A cysteine wedged between two prolines is the landmark of this site on the sulfurtransferase TusA from Saezia sanguinis. It sits in a loop beside two helices, which offer a mix of nonpolar, polar and charged side chains to an 80-residue minibinder.

Target sequence: MLLDTIQVDYELDTRDLPCPVPILATKKKLAQMASGQVLRIRSVDTSSMQAFRGYAKQTGNRLISQEEFGEEFVTVIERR

Starting binder: SDDDDDLTAEERKRRFARMLWDNFMKSEERYVRREIARAAGGGDDDGADAEISEEEFARLLAAYREEMQPAINEILDDLP

Here is the predicted structure of the unmutated complex.
């Protein structure tokens, strides 16, 4: 069983970007993707994670997962 | 949790906009202070913050806010 295997089509590192730039960068990247493609986003704090979750919900993009690895936070979104 | 289910789409959008704006306001001061310290070349000493007048800090913050307003507007304007 490959529960931890997620096929990711694009990656975005937002750890050095101040709010709201991570959301804007995510918006621009998703617009370049085809429906069903998957984006993995790296960020620095829980405020960014809440913003990605809210953005996905408001735009209809599917939130696949959010995980914390030490000081690194990862959000995975599927383009609608 | 259940509160989101009771909200209209317009109310959910307003809540997201308020969260995004609050996150921006919290992060902008921290970002501006870090840029000031970096430009001063003082390393990570606490004294770097004491080298900027309140008036100059307010001006830099206002300039940063004006620079980032289009990004916030773009995010909010594209919400359904």
């Amino acid at each position: 069983m490959l529960l931890d295997t997620i096929q990711v089509d694009y990656e975005l590192d937002t750890r050095d970007l101040p709010c709201p730039v991570p959301i804007l960068a995510t918006k621009k990247k998703l617009a370049q993707m085809a429906s069903g493609q998957v984006l993995r986003i790296r960020s620095v704090d829980t405020s960014s994670m809440q913003a990605f979750r809210g953005y996905a919900k408001q735009t209809g993009n599917r939130l696949i997962s959010q995980e914390e690895f030490g000081e690194e936070f990862v959000t995975v979104i599927e383009r609608r | 949790s259940d509160d989101d289910d009771d909200l209209t789409a317009e109310e959910r959008k307003r809540r997201f906009a308020r969260m995004l704006w609050d996150n921006f306001m919290k992060s902008e001061e921290r970002y501006v202070r870090r840029e000031i310290a970096r430009a001063a070349g003082g390393g990570d000493d606490d004294g770097a913050d004491a080298e900027i007048s309140e008036e100059e800090f307010a001006r830099l913050l206002a300039a940063y806010r004006e620079e980032m307003q289009p990004a916030i507007n773009e995010i909010l304007d594209d919400l359904p």

The binder's second and third helices cover the target's Pro18, Cys19 and Pro20 loop and extend toward its Tyr55. Every structure and binding effect here is computed rather than measured. Each variant changes the binder and is compared with the parent sequence, meaning the best design up to that point.

## Variant 1: positions 16, 19, 71 and 80

With Phe16→Met, Met19→Phe, Ala71→Leu and Pro80→Leu, the binder ends up with far worse predicted binding. In the parent sequence, Phe16 lies against target Gly54, Tyr55 and Gln58, and Met19 against target Gln50 and Ala51. Swapping the ring and the flexible chain may spoil both fits, but the variant has no reliable pose, and the other changes could matter too.

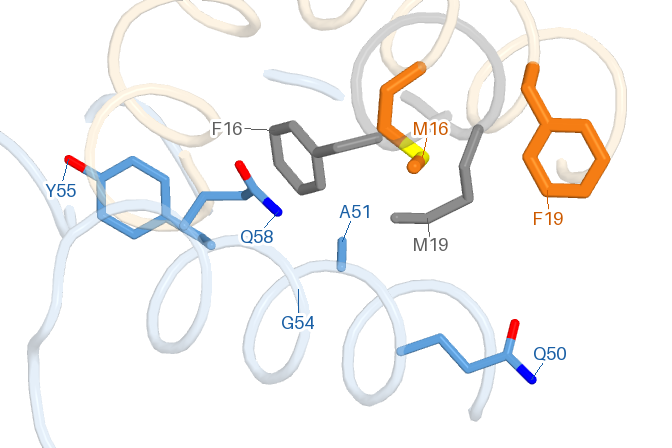
Phe16→Met and Met19→Phe laid onto the parent's pose near target Gln50, Ala51, Gly54 and Tyr55, with old side chains gray, new ones orange and target residues blue. In every panel, a dashed line is a polar contact in that particular model; the text counts only contacts that most of the models share.

## Variant 2: positions 19, 31, 74 and 79

Next come Met19→Gln, Tyr31→Leu, Glu74→Lys and Leu79→Arg. The predicted call: greatly reduced binding. The parent's Glu74 forms a salt bridge with target Lys27, and its Leu79 rests on target Tyr55. Positive charges may be unwelcome at both spots, though without a dependable complex the cause stays open.

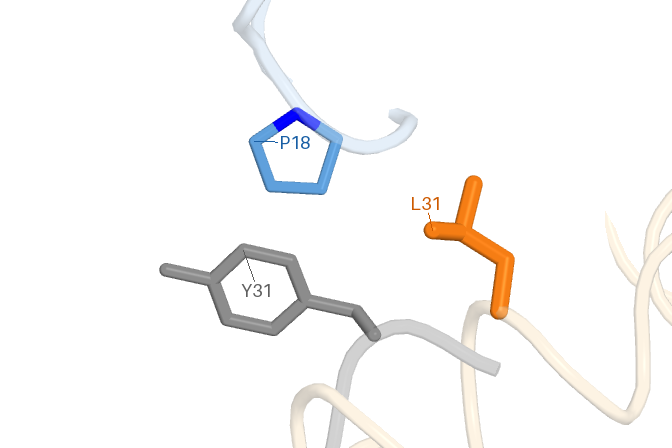
Tyr31→Leu laid onto the parent's pose beside target Pro18.

## Variant 3: positions 15, 21, 24 and 31

Together, Arg15→Lys, Trp21→Val, Phe24→Leu and Tyr31→Trp appear to impair modelled binding severely. The parent's Phe24 covers target Cys19 and Pro20, and its Tyr31 meets target Pro18. Binder Arg15 and Trp21 make no lasting target contact, although the tryptophan might support the fold. The variant's placement is uncertain, and no single change can be blamed.

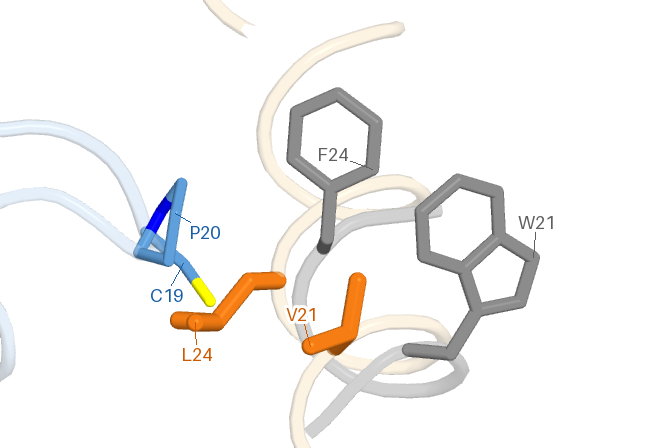
Phe24→Leu and Trp21→Val laid onto the parent's pose, with target Cys19 and Pro20.

## Variant 4: position 16

If Phe16→Arg is applied alone, binding is expected to go down sharply. Target Gly54 has no side chain, leaving a shallow patch beside Tyr55 where the binder's flat ring can lie. No trustworthy pose emerges with arginine, which suggests that a long, charged chain is a poor substitute on this surface.

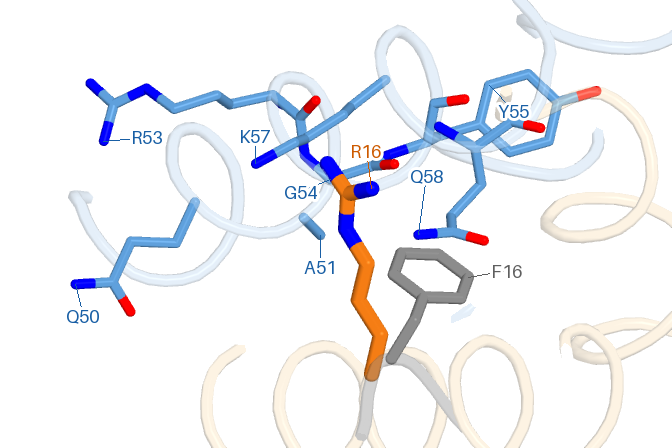
Phe16→Arg laid onto the parent's pose near target Gly54, Tyr55, Lys57 and Gln58.

## Variant 5: positions 75 and 80

For the Ile75→Val and Pro80→Tyr variant, predicted binding deteriorates badly. The parent's Ile75 reaches from the third helix in among target Pro20, Ile23, Leu24 and Tyr55, while its terminal Pro80 leans on target Gln58 and Thr59. Valine, a carbon shorter, may underfill the hollow, but the pose is unreliable and the tyrosine could share the blame.

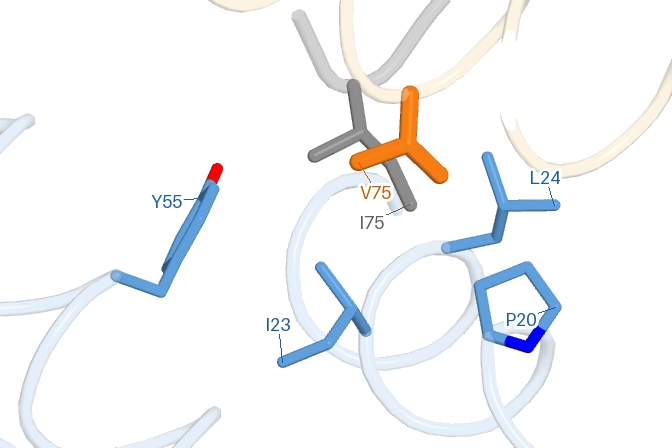
Ile75→Val among target Pro20, Ile23, Leu24 and Tyr55.

## Variant 6: positions 19 and 20

As for Met19→Leu and Leu20→Tyr, the binder ends up binding far worse in the prediction. The parent's Leu20, on the second helix, only grazes target Cys19, Pro20 and Ile23. Tyrosine may be too large there, or branched leucine may follow target Gln50 and Ala51 less well than methionine does. There is no firm pose to settle the question.

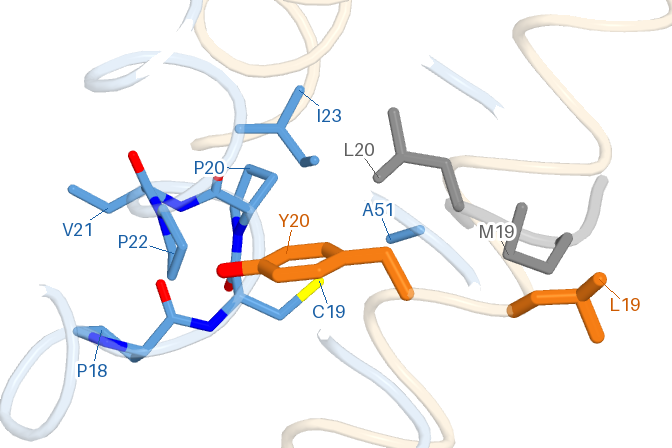
Leu20→Tyr and Met19→Leu laid onto the parent's pose near target Cys19, Pro20, Ile23 and Ala51.

## Variant 7: positions 4, 19, 24 and 75

Now take Asp4→Asn, Met19→Thr, Phe24→Ile and Ile75→Val. The predicted call: reduced binding. The first change removes the charge that pairs with target Lys57, and the others shrink side chains that nestle against the target. Looser packing is plausible, although the variant cannot be placed with confidence.

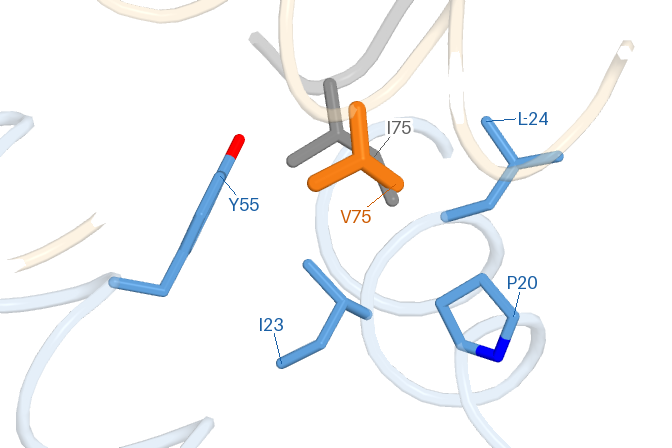
Ile75→Val with target Pro20, Ile23, Leu24 and Tyr55.

## Variant 8: positions 12 and 72

Arg12→His with Ile72→Leu appears to have little effect on computed binding. Binder position 12 skims target Gln58 either way, while Leu72 draws back from target Pro20. The salt bridge to target Lys57 goes, but binder Asn23 now meets target Ser47, and binder Tyr64 hydrogen-bonds to the backbone of target Cys19. These shifts may cancel out, and the starting design remains the parent sequence.

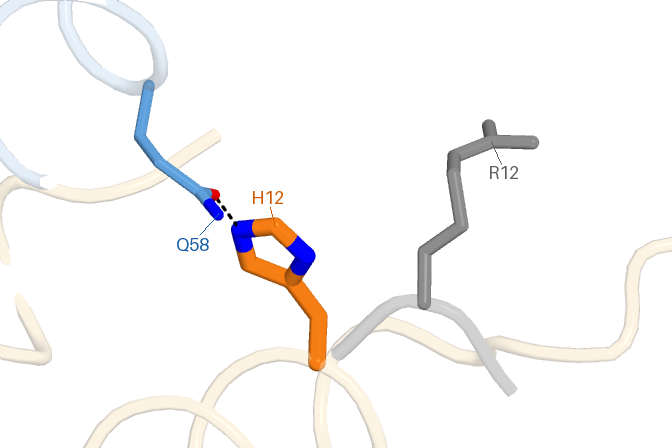
Arg12→His near target Gln58, with the old binder laid onto the new pose.

## Variant 9: positions 24 and 31

If Phe24→Met and Tyr31→Trp are applied, binding is predicted to go up. Where tyrosine met only target Pro18, the broader tryptophan ring spreads across Asp16, Leu17 and Pro18. Binder Met24 keeps contact with target Cys19 but lets go of Pro20. Further away, binder Asp78 trades its salt bridge with target Lys27 for a hydrogen bond to target Tyr55.

Wider coverage of the loop is a reasonable explanation, but neither change is tested alone, and the same tryptophan fares badly in different company in variant 3. Both changes carry forward.

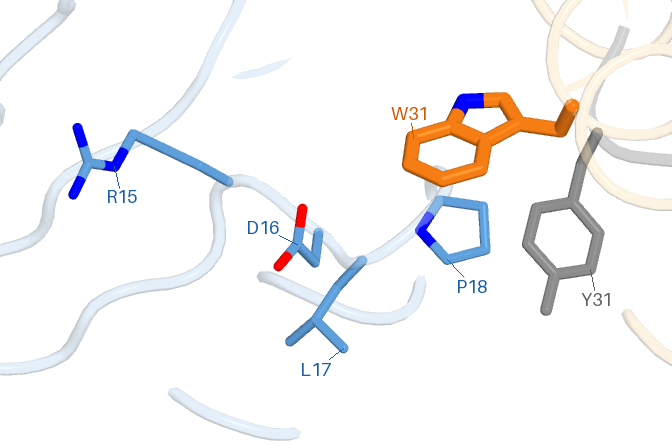
Tyr31→Trp beside target Arg15, Asp16, Leu17 and Pro18.

## Variant 10: position 71

For the Ala71→Val variant, predicted binding improves. Alanine, on the binder's third helix, touches target Pro20, whereas valine reaches target Val21 and Leu24. Binder Leu20 and Met24 also settle onto target Pro20. The extra methyl groups probably fill a nonpolar gap, outweighing the lost salt bridge between binder Glu74 and target Lys27. Val71 joins the parent sequence.

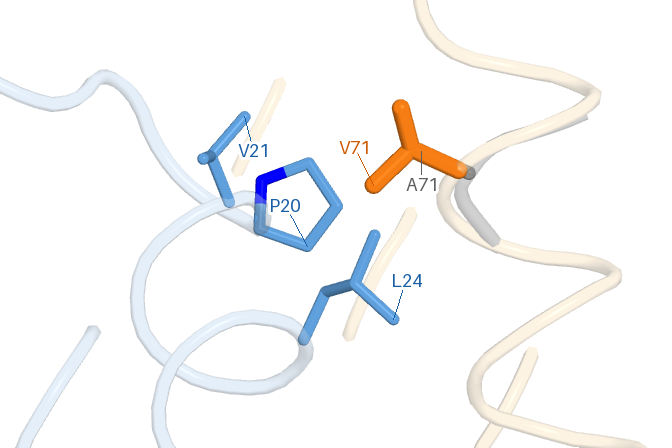
Ala71→Val next to target Pro20, Val21 and Leu24.

## Variant 11: position 27

With Ser27→Arg, the binder ends up with much weaker modelled binding. The serine, on the second helix, has no stable target contact, while arginine lies against target Pro18. Meanwhile, binder Trp31 loses target Asp16 and Leu17, and binder Leu20 loses target Pro20. The long side chain seems to gain its contact by crowding its neighbours off the loop.

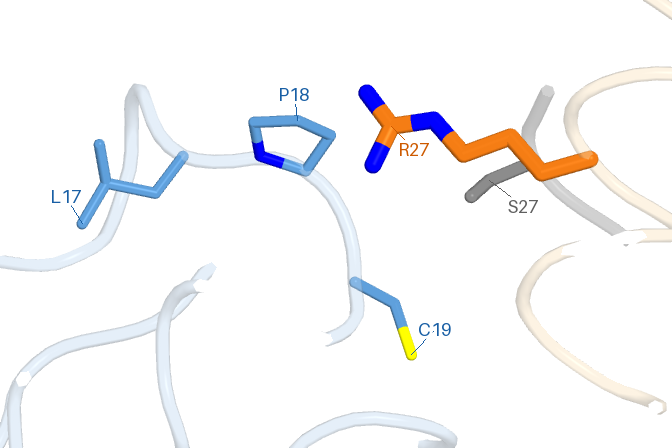
Ser27→Arg near target Leu17, Pro18 and Cys19.

## Variant 12: positions 30, 77, 79 and 80

Consider Arg30→Val, Asp77→Phe, Leu79→Ile and Pro80→Ile. The predicted call: essentially unchanged binding. Binder Ile79 keeps target Tyr55 and Gln58 and adds Thr59, while binder Val30 and Ile80 find no steady partner. Backbone hydrogen bonds form to target Lys27, but binder Asp78 loses its bond to target Tyr55. The tail seems to rearrange without net benefit, so the parent sequence stays.

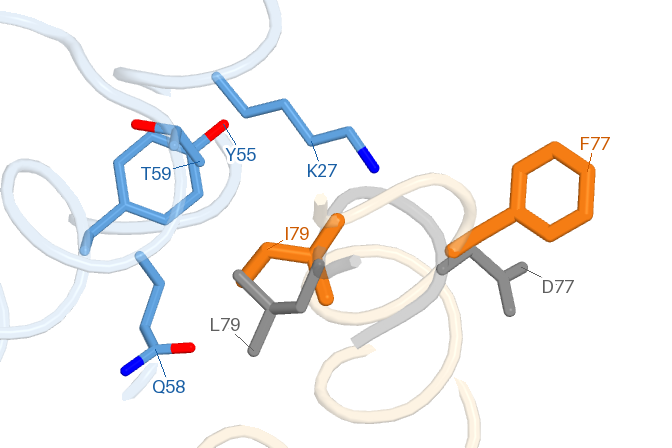
Leu79→Ile and Asp77→Phe with target Lys27, Tyr55, Gln58 and Thr59.

## Variant 13: positions 22, 28, 51 and 76

Asp22→Arg, Glu28→Ser, Glu51→Lys and Leu76→Thr appear to improve computed binding. None of these positions steadily touches the target before or after, and binder Asp78 actually loses its hold on target Lys27 and Tyr55. The binder becomes less negatively charged, but the contacts do not explain the gain. All four changes are kept.

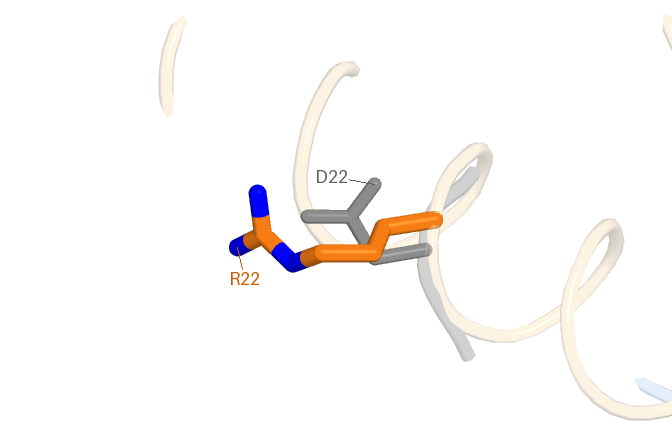
Asp22→Arg, with no target residue close enough to be drawn.

## Variant 14: position 75

If Ile75→Tyr is applied, binding is expected to fall steeply. Tyrosine retains target Ile23, Leu24 and Tyr55 and reaches Lys27, but gives up Pro20. Binder Leu20 and Met24 also leave that proline, and binder Met68 parts from target Val21. The ring is probably too bulky for the hollow and pries the surrounding interface open.

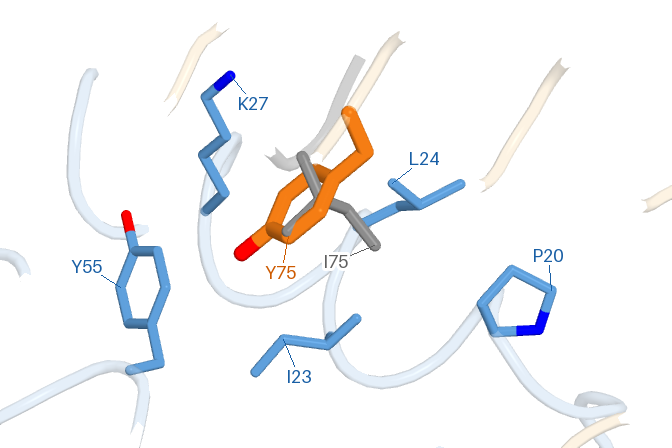
Ile75→Tyr among target Pro20, Ile23, Leu24, Lys27 and Tyr55.

## Variant 15: positions 5, 26, 27 and 64

For the variant with Asp5→Ala, Lys26→Arg, Ser27→Thr and Tyr64→His, predicted binding improves. Binder His64 sits against target Pro18, which the tyrosine merely brushed. Binder Arg26 and Thr27 lightly touch the area around target Ser47, and binder Ala5 makes no lasting contact. The smaller ring may fit the proline better, though the credit cannot be assigned to one change. All four enter the parent sequence.

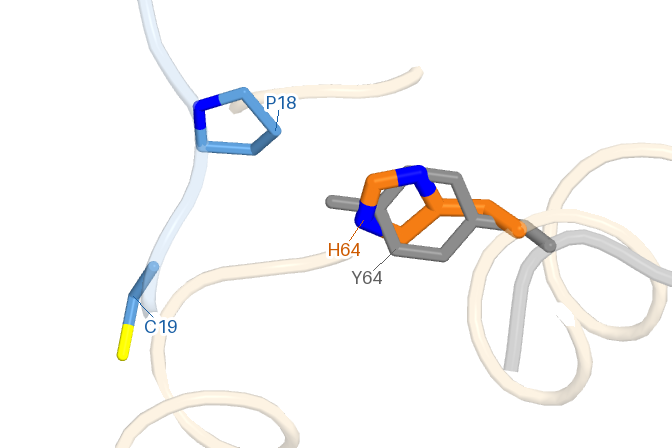
Tyr64→His beside target Pro18 and Cys19.

## Variant 16: positions 20 and 80

As for Leu20→Phe and Pro80→Phe, the binder ends up with far poorer predicted binding. Binder Phe20 keeps target Pro20 and adds Ala51, while binder Phe80 keeps target Gln58 but loses Thr59. Binder Val71 slips off target Leu24, and the salt bridge to target Lys57 and a backbone hydrogen bond to target Lys27 disappear. A ring at position 20 may act as a wedge, consistent with variant 6, though neither variant isolates it.

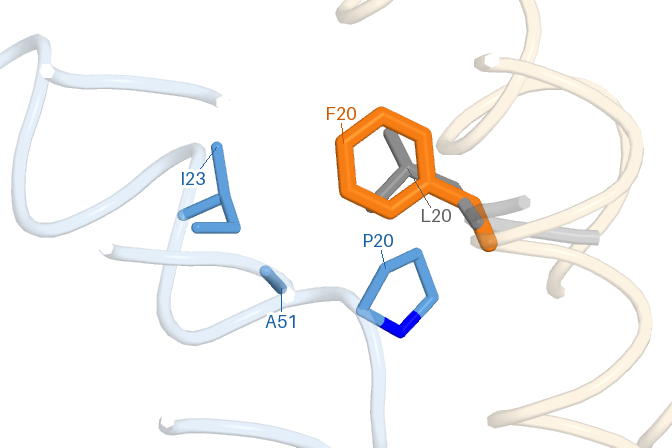
Leu20→Phe near target Pro20, Ile23 and Ala51.

## What this target wants

The best design is variant 15, which also inherits the changes from variants 9, 10 and 13. It is predicted to bind far better than the starting binder, with a confidently modelled interface.

Final binder: SDDDADLTAEERKRRFARMLWRNMMRTSERWVRREIARAAGGGDDDGADAKISEEEFARLLAAHREEMQPVINEITDDLP

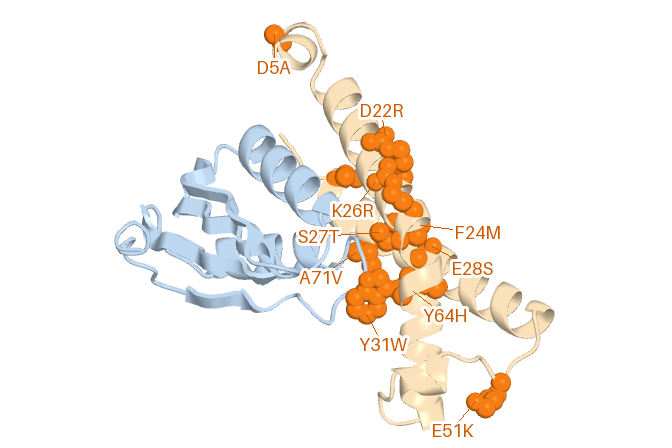
The whole final complex, with the target pale blue, the binder pale orange and side chains that differ from the start as orange spheres.

The predictions favor a snug nonpolar collar around target Pro20, supplied by binder Leu20, Met24, Met68, Val71, Ile72 and Ile75. Size matters here: valine beats alanine at position 71, and isoleucine at 75 beats tyrosine, with less direct evidence against valine. Along target Asp16 to Pro18, the favored design places a broad Trp31, with binder His64 also on the proline and a small residue at binder position 27.

On the target helix bearing Gly54 and Tyr55, the predictions favor keeping binder Phe16, with Met19 nearby and leucine or isoleucine at 79. Polar contacts line the rim, where binder Asn23 hydrogen-bonds to the backbone of target Ser47, and binder Asp4, Arg30, Arg34 and Asp78 pair with target Lys57, Asp45, Asp16 and Lys27, respectively. Salt bridges look more negotiable than the packing, since some improved variants lose one.

The clearest things to avoid in the binder are arginine at 16 or 27 and tyrosine at 75, and probably also an aromatic ring at 20. In these models, a new contact does not pay when it pushes neighbouring side chains off the target's cysteine loop.